The target was a bacterial GNAT family N-acetyltransferase.

Target sequence: MMSPFARGNEPNVARKDPGKGIVTLHHDHATRMDATTLYECLWLRSAVFNGEQQCTEPDLDGRELEPTTVLVWAAVDGHPVGTLRILDDDHIVIGRVVVNDNHRGLHIGRRMMDLALELARAVDKEITLHAQSYLENWYGDFGFVVTGPHFDEAGIDHVPMALGR

Starting minibinder sequence: DEELRKEFEEVVKEAKELIEELKKAGDYKKARVLERLIEFLKYLYKNDKEMLKHAMKAARLIMELIRKEEAAKQ

Structure prediction before any mutation:
């Protein structure tokens, strides 16, 4: 069953003034988040990866509980419409990027990535991600460059990328 | 295995107890969150026991957060 939150690849346009608190950006560790917000973020990820994309790997891997893991999310009227995860491994790893396609024109993915990069740049480590191949150019717009060959992850073609320069 | 089944049953029981507490407190929204979480855990128990292990950790975190939020209302 596909979730309506996970259909398509572009956010919907806001019907209210988009510049005045309709879209809010947030980050926190899972243990400090409001419970309903955490649930909705994890639900949005699970609906996209396990329901729509037929991922063969578990979306929930337990790493949200690691002390340095940060969740980033965008909310409209208090409800998450996009989220991503920042891991602090040997490198900073941005992943689990999902956006509800009903908010096209609000630039939810870009806004979340801008915040994620602001947070990640505060750590003196290389910033990396595994991009689904069709999003290579989108990540390229943030300054990410390909660092290795394509590979299959969870049944989906990916390419490793790192923030350049 | 037998330990996974026991843990699953314990998590579901704890969630159901918290659901009843939330309903008594009038917090039907949080109760609904837990009801959906139980349904998801039951699905995983039948279909993906490896993901179930991770999902139960997330469920316990969500329940812990709910208990903190309810306690802060006092």
């Amino acid at each position: 069953m596909m979730s309506p939150f996970a259909r398509g690849n572009e956010p919907n346009v806001a019907r209210k003034d988009p510049g005045k608190g309709i879209v809010t950006l947030h980050h926190d560790h899972a243990t400090r988040m409001d419970a309903t917000t955490l649930y909705e973020c994890l639900w949005l990820r699970s609906a996209v990866f396990n329901g729509e994309q037929q991922c063969t790997e578990p979306d929930l891997d337990g790493r949200e509980l690691e002390p340095t893991t940060v969740l980033v999310w965008a909310a409209v009227d208090g409800h998450p419409v996009g989220t991503l995860r920042i891991l602090d491994d040997d490198h900073i790893v941005i992943g689990r990027v999902v956006v509800n396609d009903n908010h096209r024109g609000l630039h939810i993915g870009r806004r979340m990535m801008d915040l994620a990069l602001e947070l990640a740049r505060a750590v003196d480590k290389e910033i990396t991600l595994h991009a689904q191949s069709y999003l290579e150019n989108w990540y390229g717009d943030f300054g990410f460059v390909v660092t290795g060959p394509h590979f299959d992850e969870a049944g989906i073609d990916h390419v490793p990328m790192a923030l350049g320069r | 295995d037998e330990e996974l089944r026991k843990e699953f049953e314990e998590v579901v029981k704890e969630a159901k107890e918290l659901i009843e507490e939330l309903k008594k407190a009038g917090d039907y929204k949080k109760a609904r969150v837990l009801e959906r979480l139980i349904e998801f855990l039951k699905y995983l128990y039948k279909n993906d026991k490896e993901m179930l292990k991770h999902a139960m950790k997330a469920a316990r975190l969500i329940m812990e957060l709910i208990r903190k939020e309810e306690a802060a209302k006092q």

All structures and effects of mutations described here were predicted by computation, and none was measured in an experiment.

## Trial 1: H54F, K68R and E69D

The mutations H54F, K68R and E69D altered helix 3 of the starting binder, which served as the reference and had no reliable placement on the target. For this binder, the combination was predicted to hinder binding. The variant could not be placed reliably either, so no contacts explained the decline.

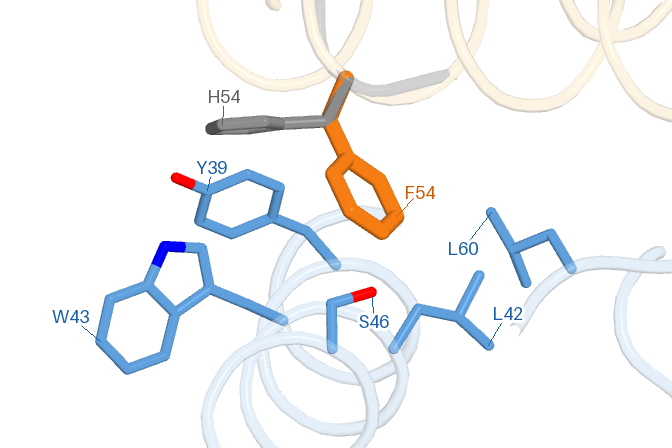
H54F near target Y39, W43 and L60, with the old binder laid onto the new pose; the old side chain is gray, the new one orange and the target residues blue. In every panel, a dashed line is a polar contact in that particular model; the text follows the consensus of the predictions, so the two can differ.

## Trial 2: K30E, H54F and L61F

K30E reversed a charge in binder helix 2, while H54F and L61F put phenyl rings on helix 3. Predicted binding by this variant trailed that of the reference. Its position on the target remained uncertain, and the mutations were dropped.

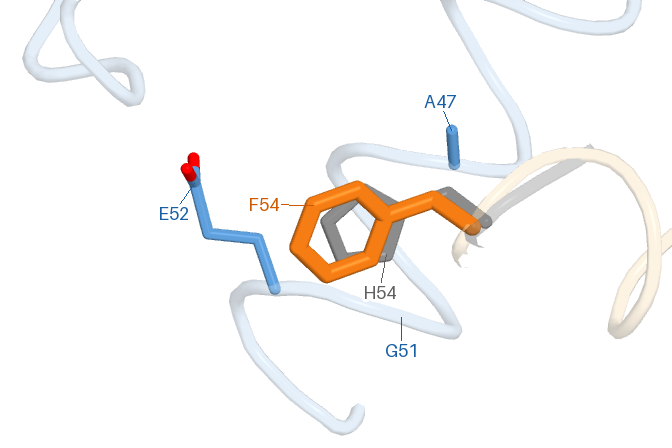
H54F near target A47, G51 and E52, with the old binder laid onto the new pose.

## Trial 3: K29L, V33Y and L65V

K29L and V33Y removed a charge and added a ring in binder helix 2, and L65V shortened a side chain in helix 3. The computed verdict was worse binding. Again, no dependable complex emerged to show why.

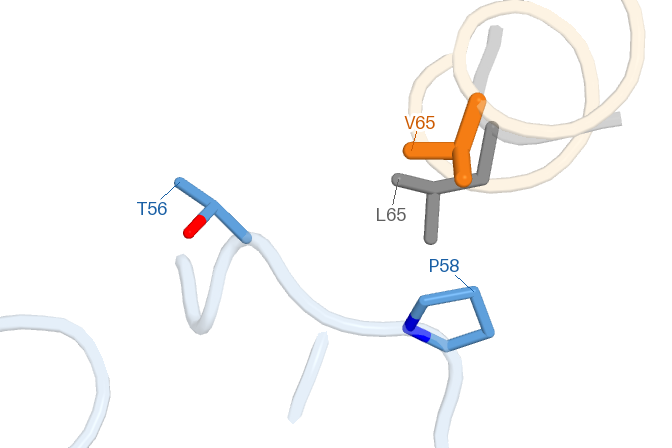
L65V near target T56 and P58, with the old binder laid onto the new pose.

## Trial 4: L65H

Consider L65H, which exchanged a leucine in binder helix 3 for a more polar ring. Relative to the reference, predicted affinity was lowered. The binding mode was still unresolved, and the starting design remained the reference.

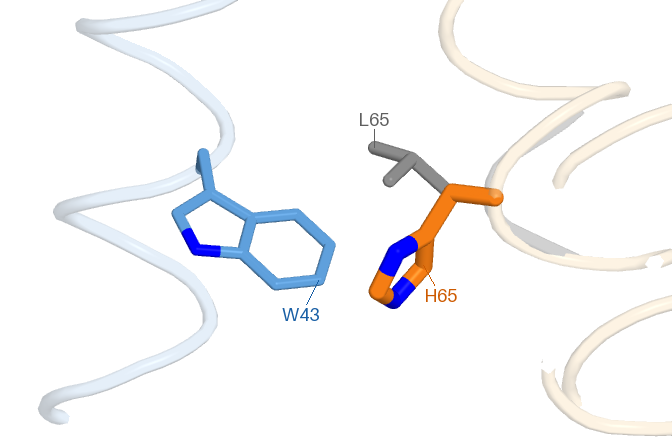
L65H near target W43, with the old binder laid onto the new pose.

## Trial 5: V33I

V33I added one carbon to a valine in binder helix 2 that had no assignable contacts. For this binder, the mutation was predicted to help binding greatly, and it was carried into the new reference.

The binder now adopted a well-defined position, with I33 resting against T36 and Y39 on a target helix. The longer side chain may have fitted this surface better, although so small an addition did not fully explain so large a gain.

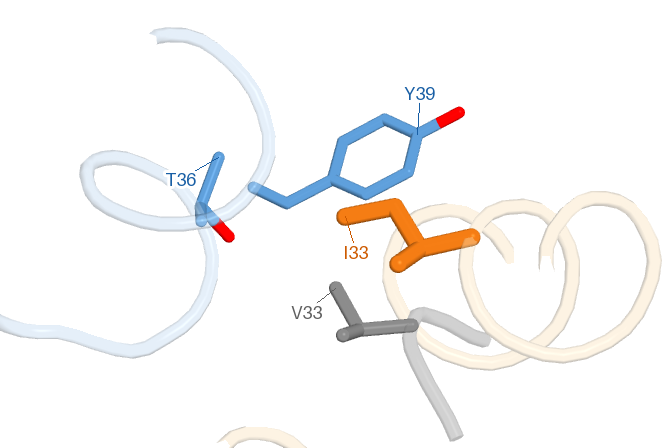
V33I beside target T36 and Y39.

## Trial 6: R36I, I62S and E69W

R36I, I62S and E69W were made together. Binder R36 had lain against target F49, and I62 against target L38 and Y39. Binder E69 had hydrogen-bonded to the backbone of target A35, close to the like-charged D34.

Predicted binding by the variant fell far behind that of the reference, and the binder lost its defined position. Placing a small polar serine against a hydrophobic patch was one plausible cause, but the three effects could not be separated.

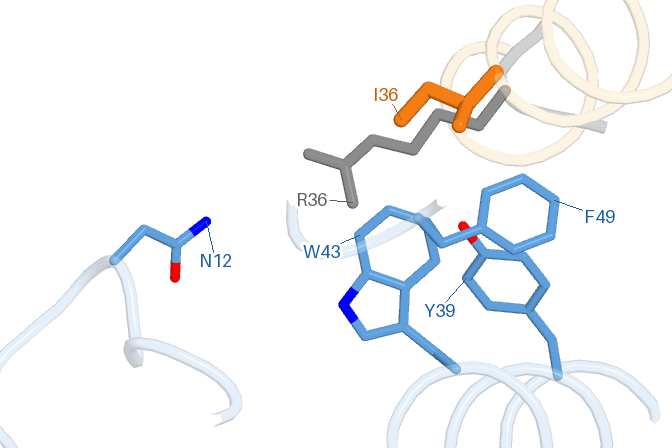
R36I near target Y39, W43 and F49, with the variant laid onto the earlier design's pose.

## Trial 7: R36K, M51I and A55G

This trial combined R36K, M51I and A55G. Binder R36 had contacted target F49, M51 had lain along target P58, D59 and L60, and A55 had grazed that same leucine. The computed verdict was much worse binding.

No reliable complex remained. Glycine and β-branched isoleucine favor helices less than alanine and methionine do, so helix 3 may have suffered, but no single mutation could be blamed.

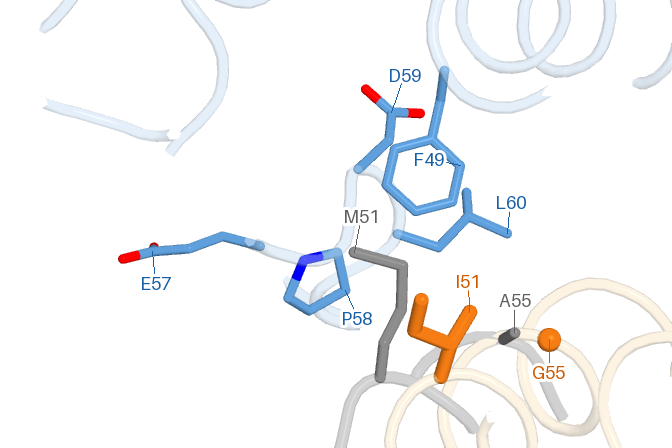
M51I and A55G near target F49, P58, D59 and L60.

## Trial 8: M51Q

Consider M51Q, which put an unbranched amide in place of the helix 3 methionine lying along target loop residues P58, D59 and L60. Relative to the reference, predicted affinity was raised, and M51Q was carried forward with V33I.

Binder Q51 still touched target P58 and L60, and it added a hydrogen bond to the L60 backbone. Loops often leave backbone groups available to a polar partner, which probably explained the benefit.

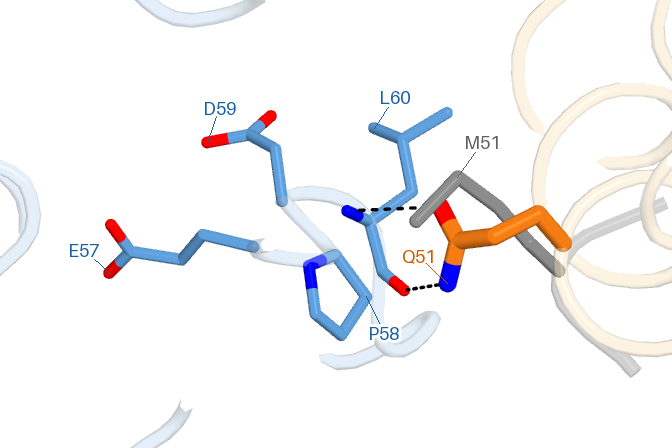
M51Q beside target E57, P58, D59 and L60.

## Trial 9: I62V

I62V removed one carbon from the helix 3 isoleucine that sat against target L38 and Y39. For this binder, the mutation was predicted to hinder binding severely. Binder V62 kept the contact with L38 but no longer reached Y39. Hydrophobic character alone seemed insufficient here, as the side chain apparently had to span both target residues.

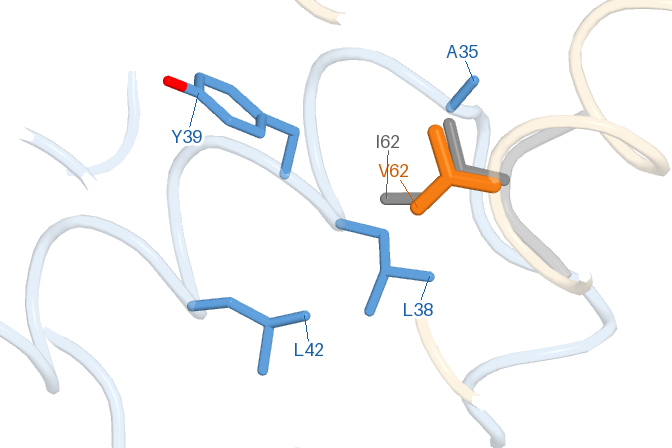
I62V beside target A35, L38, Y39 and L42.

## Trial 10: I33N

I33N introduced a polar amide where binder I33 had met target T36 and Y39. Predicted binding by the variant resembled that of the reference, which kept I33.

N33 touched only target Y39, and binder L37 lost its own contact with that tyrosine. Since asparagine served about as well as isoleucine, whereas valine had done far worse, hydrophobic packing could not by itself explain the preferences at this position.

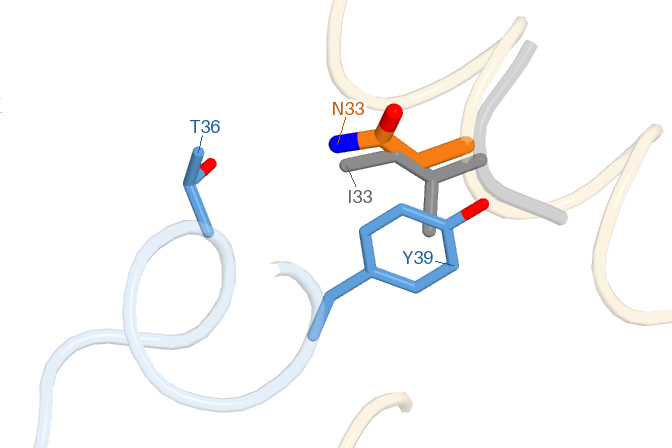
I33N beside target T36 and Y39.

## Trial 11: Q51I

Q51I replaced the binder glutamine that touched target P58 and L60 and hydrogen-bonded to the L60 backbone. The computed verdict was far weaker binding. The variant had no dependable placement on the target. An isoleucine side chain cannot form that hydrogen bond, and its branched shape may also have fitted the loop poorly.

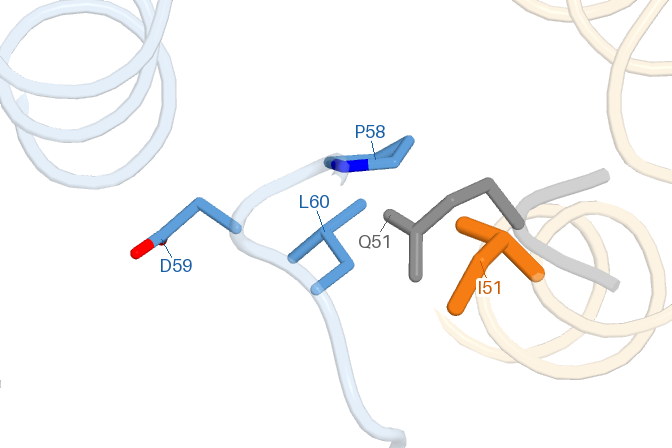
Q51I near target P58, D59 and L60.

## Trial 12: F40L, K42E and Q51E

Consider F40L, K42E and Q51E together. Binder F40 had leaned on target F49 and L60, K42 had made no consistent contact, and Q51 had bonded to the target L60 backbone. Relative to the reference, predicted affinity was lowered.

Binder L40 met target V48 and F49, while E42 stayed unengaged. E51 remained against target P58 and L60 but lacked the hydrogen bond. That loss, or a negative charge near target D59 and D61, may have contributed, although neither was tested alone.

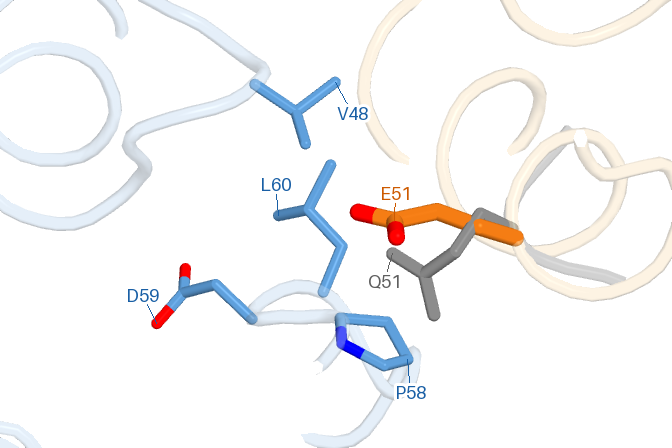
Q51E with target V48, P58, D59 and L60.

## Trial 13: F40M, Q51E and H54Y

F40M, Q51E and H54Y changed binder residues that had all touched target L60, along with target F49, P58 and D61, respectively. For this binder, the set was predicted to hinder binding.

Binder M40 contacted target P4 and F5 instead, Y54 extended to target G62, and E51 this time kept the backbone hydrogen bond. Loss of that bond therefore could not explain both Q51E results. The added charge or the altered packing at position 40 remained possible causes.

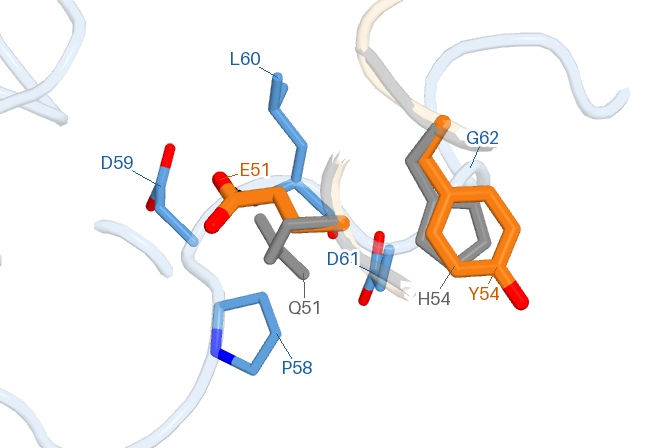
Q51E and H54Y near target P58 through G62, with the old binder laid onto the new pose.

## Trial 14: Q51L

Q51L substituted leucine for the binder glutamine bonded to the target loop at L60. Predicted binding by the variant trailed that of the reference by a wide margin.

L51 preserved the contacts with target P58 and L60 but made no hydrogen bond. Because leucine suits helices well, the missing bond was a likelier cause than a weakened helix. Shape probably mattered too, since unbranched methionine had also lacked the bond at a smaller cost.

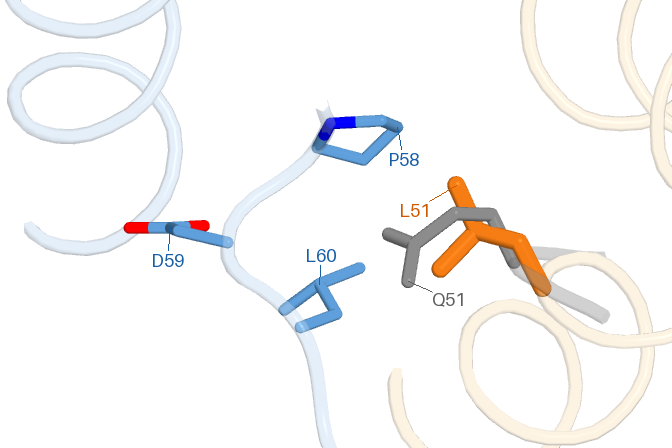
Q51L beside target P58, D59 and L60.

## Trial 15: R36L

R36L replaced a helix 2 arginine that, in the current reference, only brushed target Y39. The computed verdict was worse binding. Binder L36 brushed the same tyrosine, so the contacts did not explain the result. The positive charge may have been useful near a target site bearing several acidic residues.

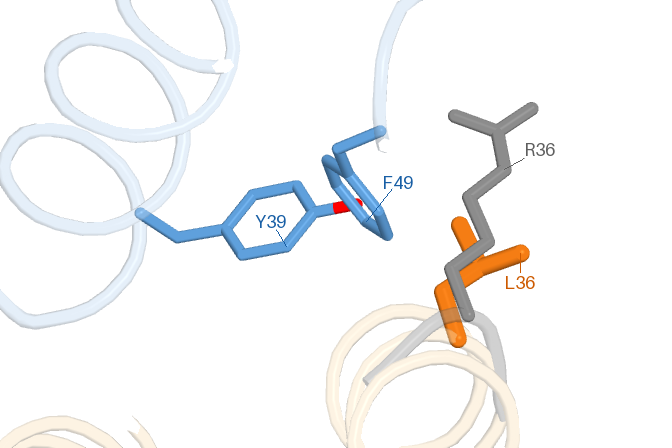
R36L near target Y39 and F49.

## Trial 16: F40L, H54Y and A58Y

Consider F40L, H54Y and A58Y. Binder F40 had contacted target F49 and L60, H54 had rested on target L60 and D61, and A58 had scarcely reached target L42. Relative to the reference, predicted affinity was raised, and all three mutations were carried forward.

Binder Y58 lay against target L42, L60, G62 and E64, hydrogen-bonding to E64 and to the G62 backbone. Binder Y54 added a contact with target G62. On helix 2, L40 met target V48 and F49, and L44 also gained contact with V48. A58Y was the likeliest contributor, since its ring could fill space that alanine left empty while its hydroxyl reached polar partners, but no variant isolated it.

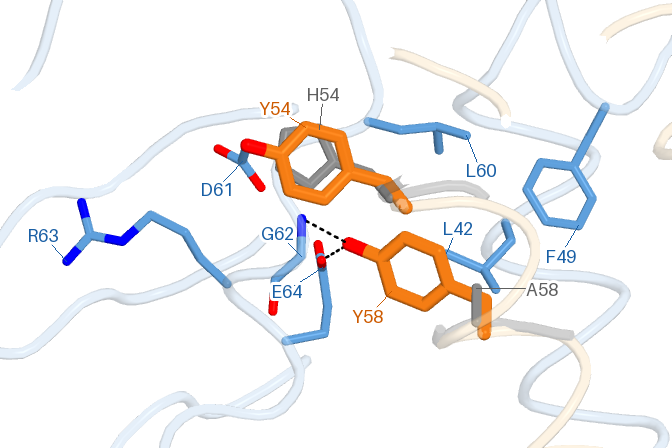
A58Y and H54Y beside target L42, L60, D61, G62 and E64.

## Trial 17: I66L

I66L moved the branch point of a helix 3 side chain that touched target A35. For this binder, the mutation was predicted to be binding-neutral, and I66 was retained. L66 made the same contact, suggesting that either aliphatic shape could cover the small alanine.

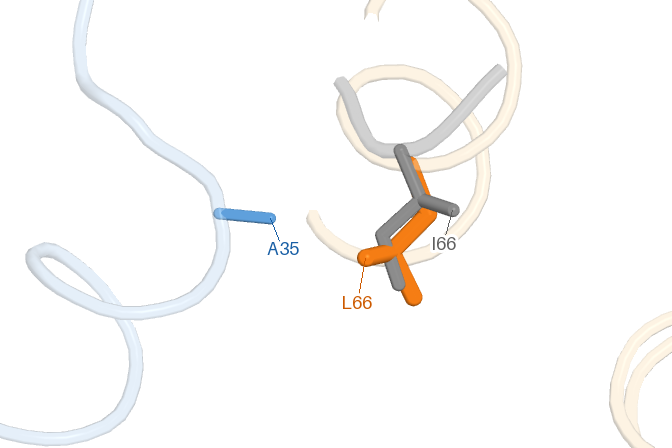
I66L beside target A35.

## Trial 18: Y54H

Y54H restored the original histidine where binder Y54 had covered target L60, D61 and G62. Predicted binding by the variant resembled that of the reference, which kept Y54.

H54 still touched target L60 and D61 but not G62. That extra contact therefore seemed dispensable, and the gain in trial 16 probably came from A58Y, F40L or both.

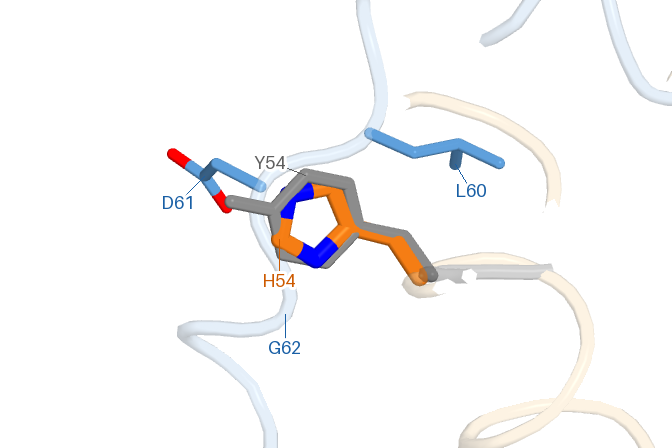
Y54H beside target L60, D61 and G62.

## The final design and the target's preferences

The best design came from trial 16 and carried V33I, F40L, M51Q, H54Y and A58Y. It was predicted to bind far better than the starting design, through a well-defined interface.

Final sequence: DEELRKEFEEVVKEAKELIEELKKAGDYKKARILERLIELLKYLYKNDKEQLKYAMKYARLIMELIRKEEAAKQ

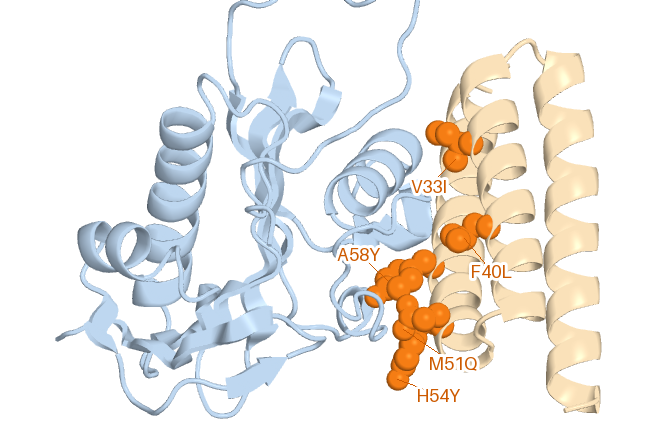
The final complex, with the target pale blue, the binder pale orange and the side chains that differ from the start shown as orange spheres.

The predictions favored a binder that covered the target's helical surface with hydrophobic side chains and offered hydrogen bonds to the adjoining loop. On binder helix 3, they favored glutamine at position 51 for the target L60 backbone, and isoleucine at 62 to span target L38 and Y39. Tyrosine at 58, bridging target L42, the loop and E64, was favored in combination with leucine at 40. Histidine or tyrosine served at 54, and isoleucine or leucine at 66. Binder K57, L61, L65 and E69 completed this face, although none was varied alone in a well-defined complex.

On binder helix 2, I33, R36, L37, L40 and L44 together covered target T36, Y39, V48 and F49. The predictions favored isoleucine or asparagine over valine at 33, and arginine over leucine at 36. They weighed most heavily against shortening I62 to valine or placing a branched hydrophobic residue at 51, and less certainly against glutamate at 51, beside the target's acidic loop.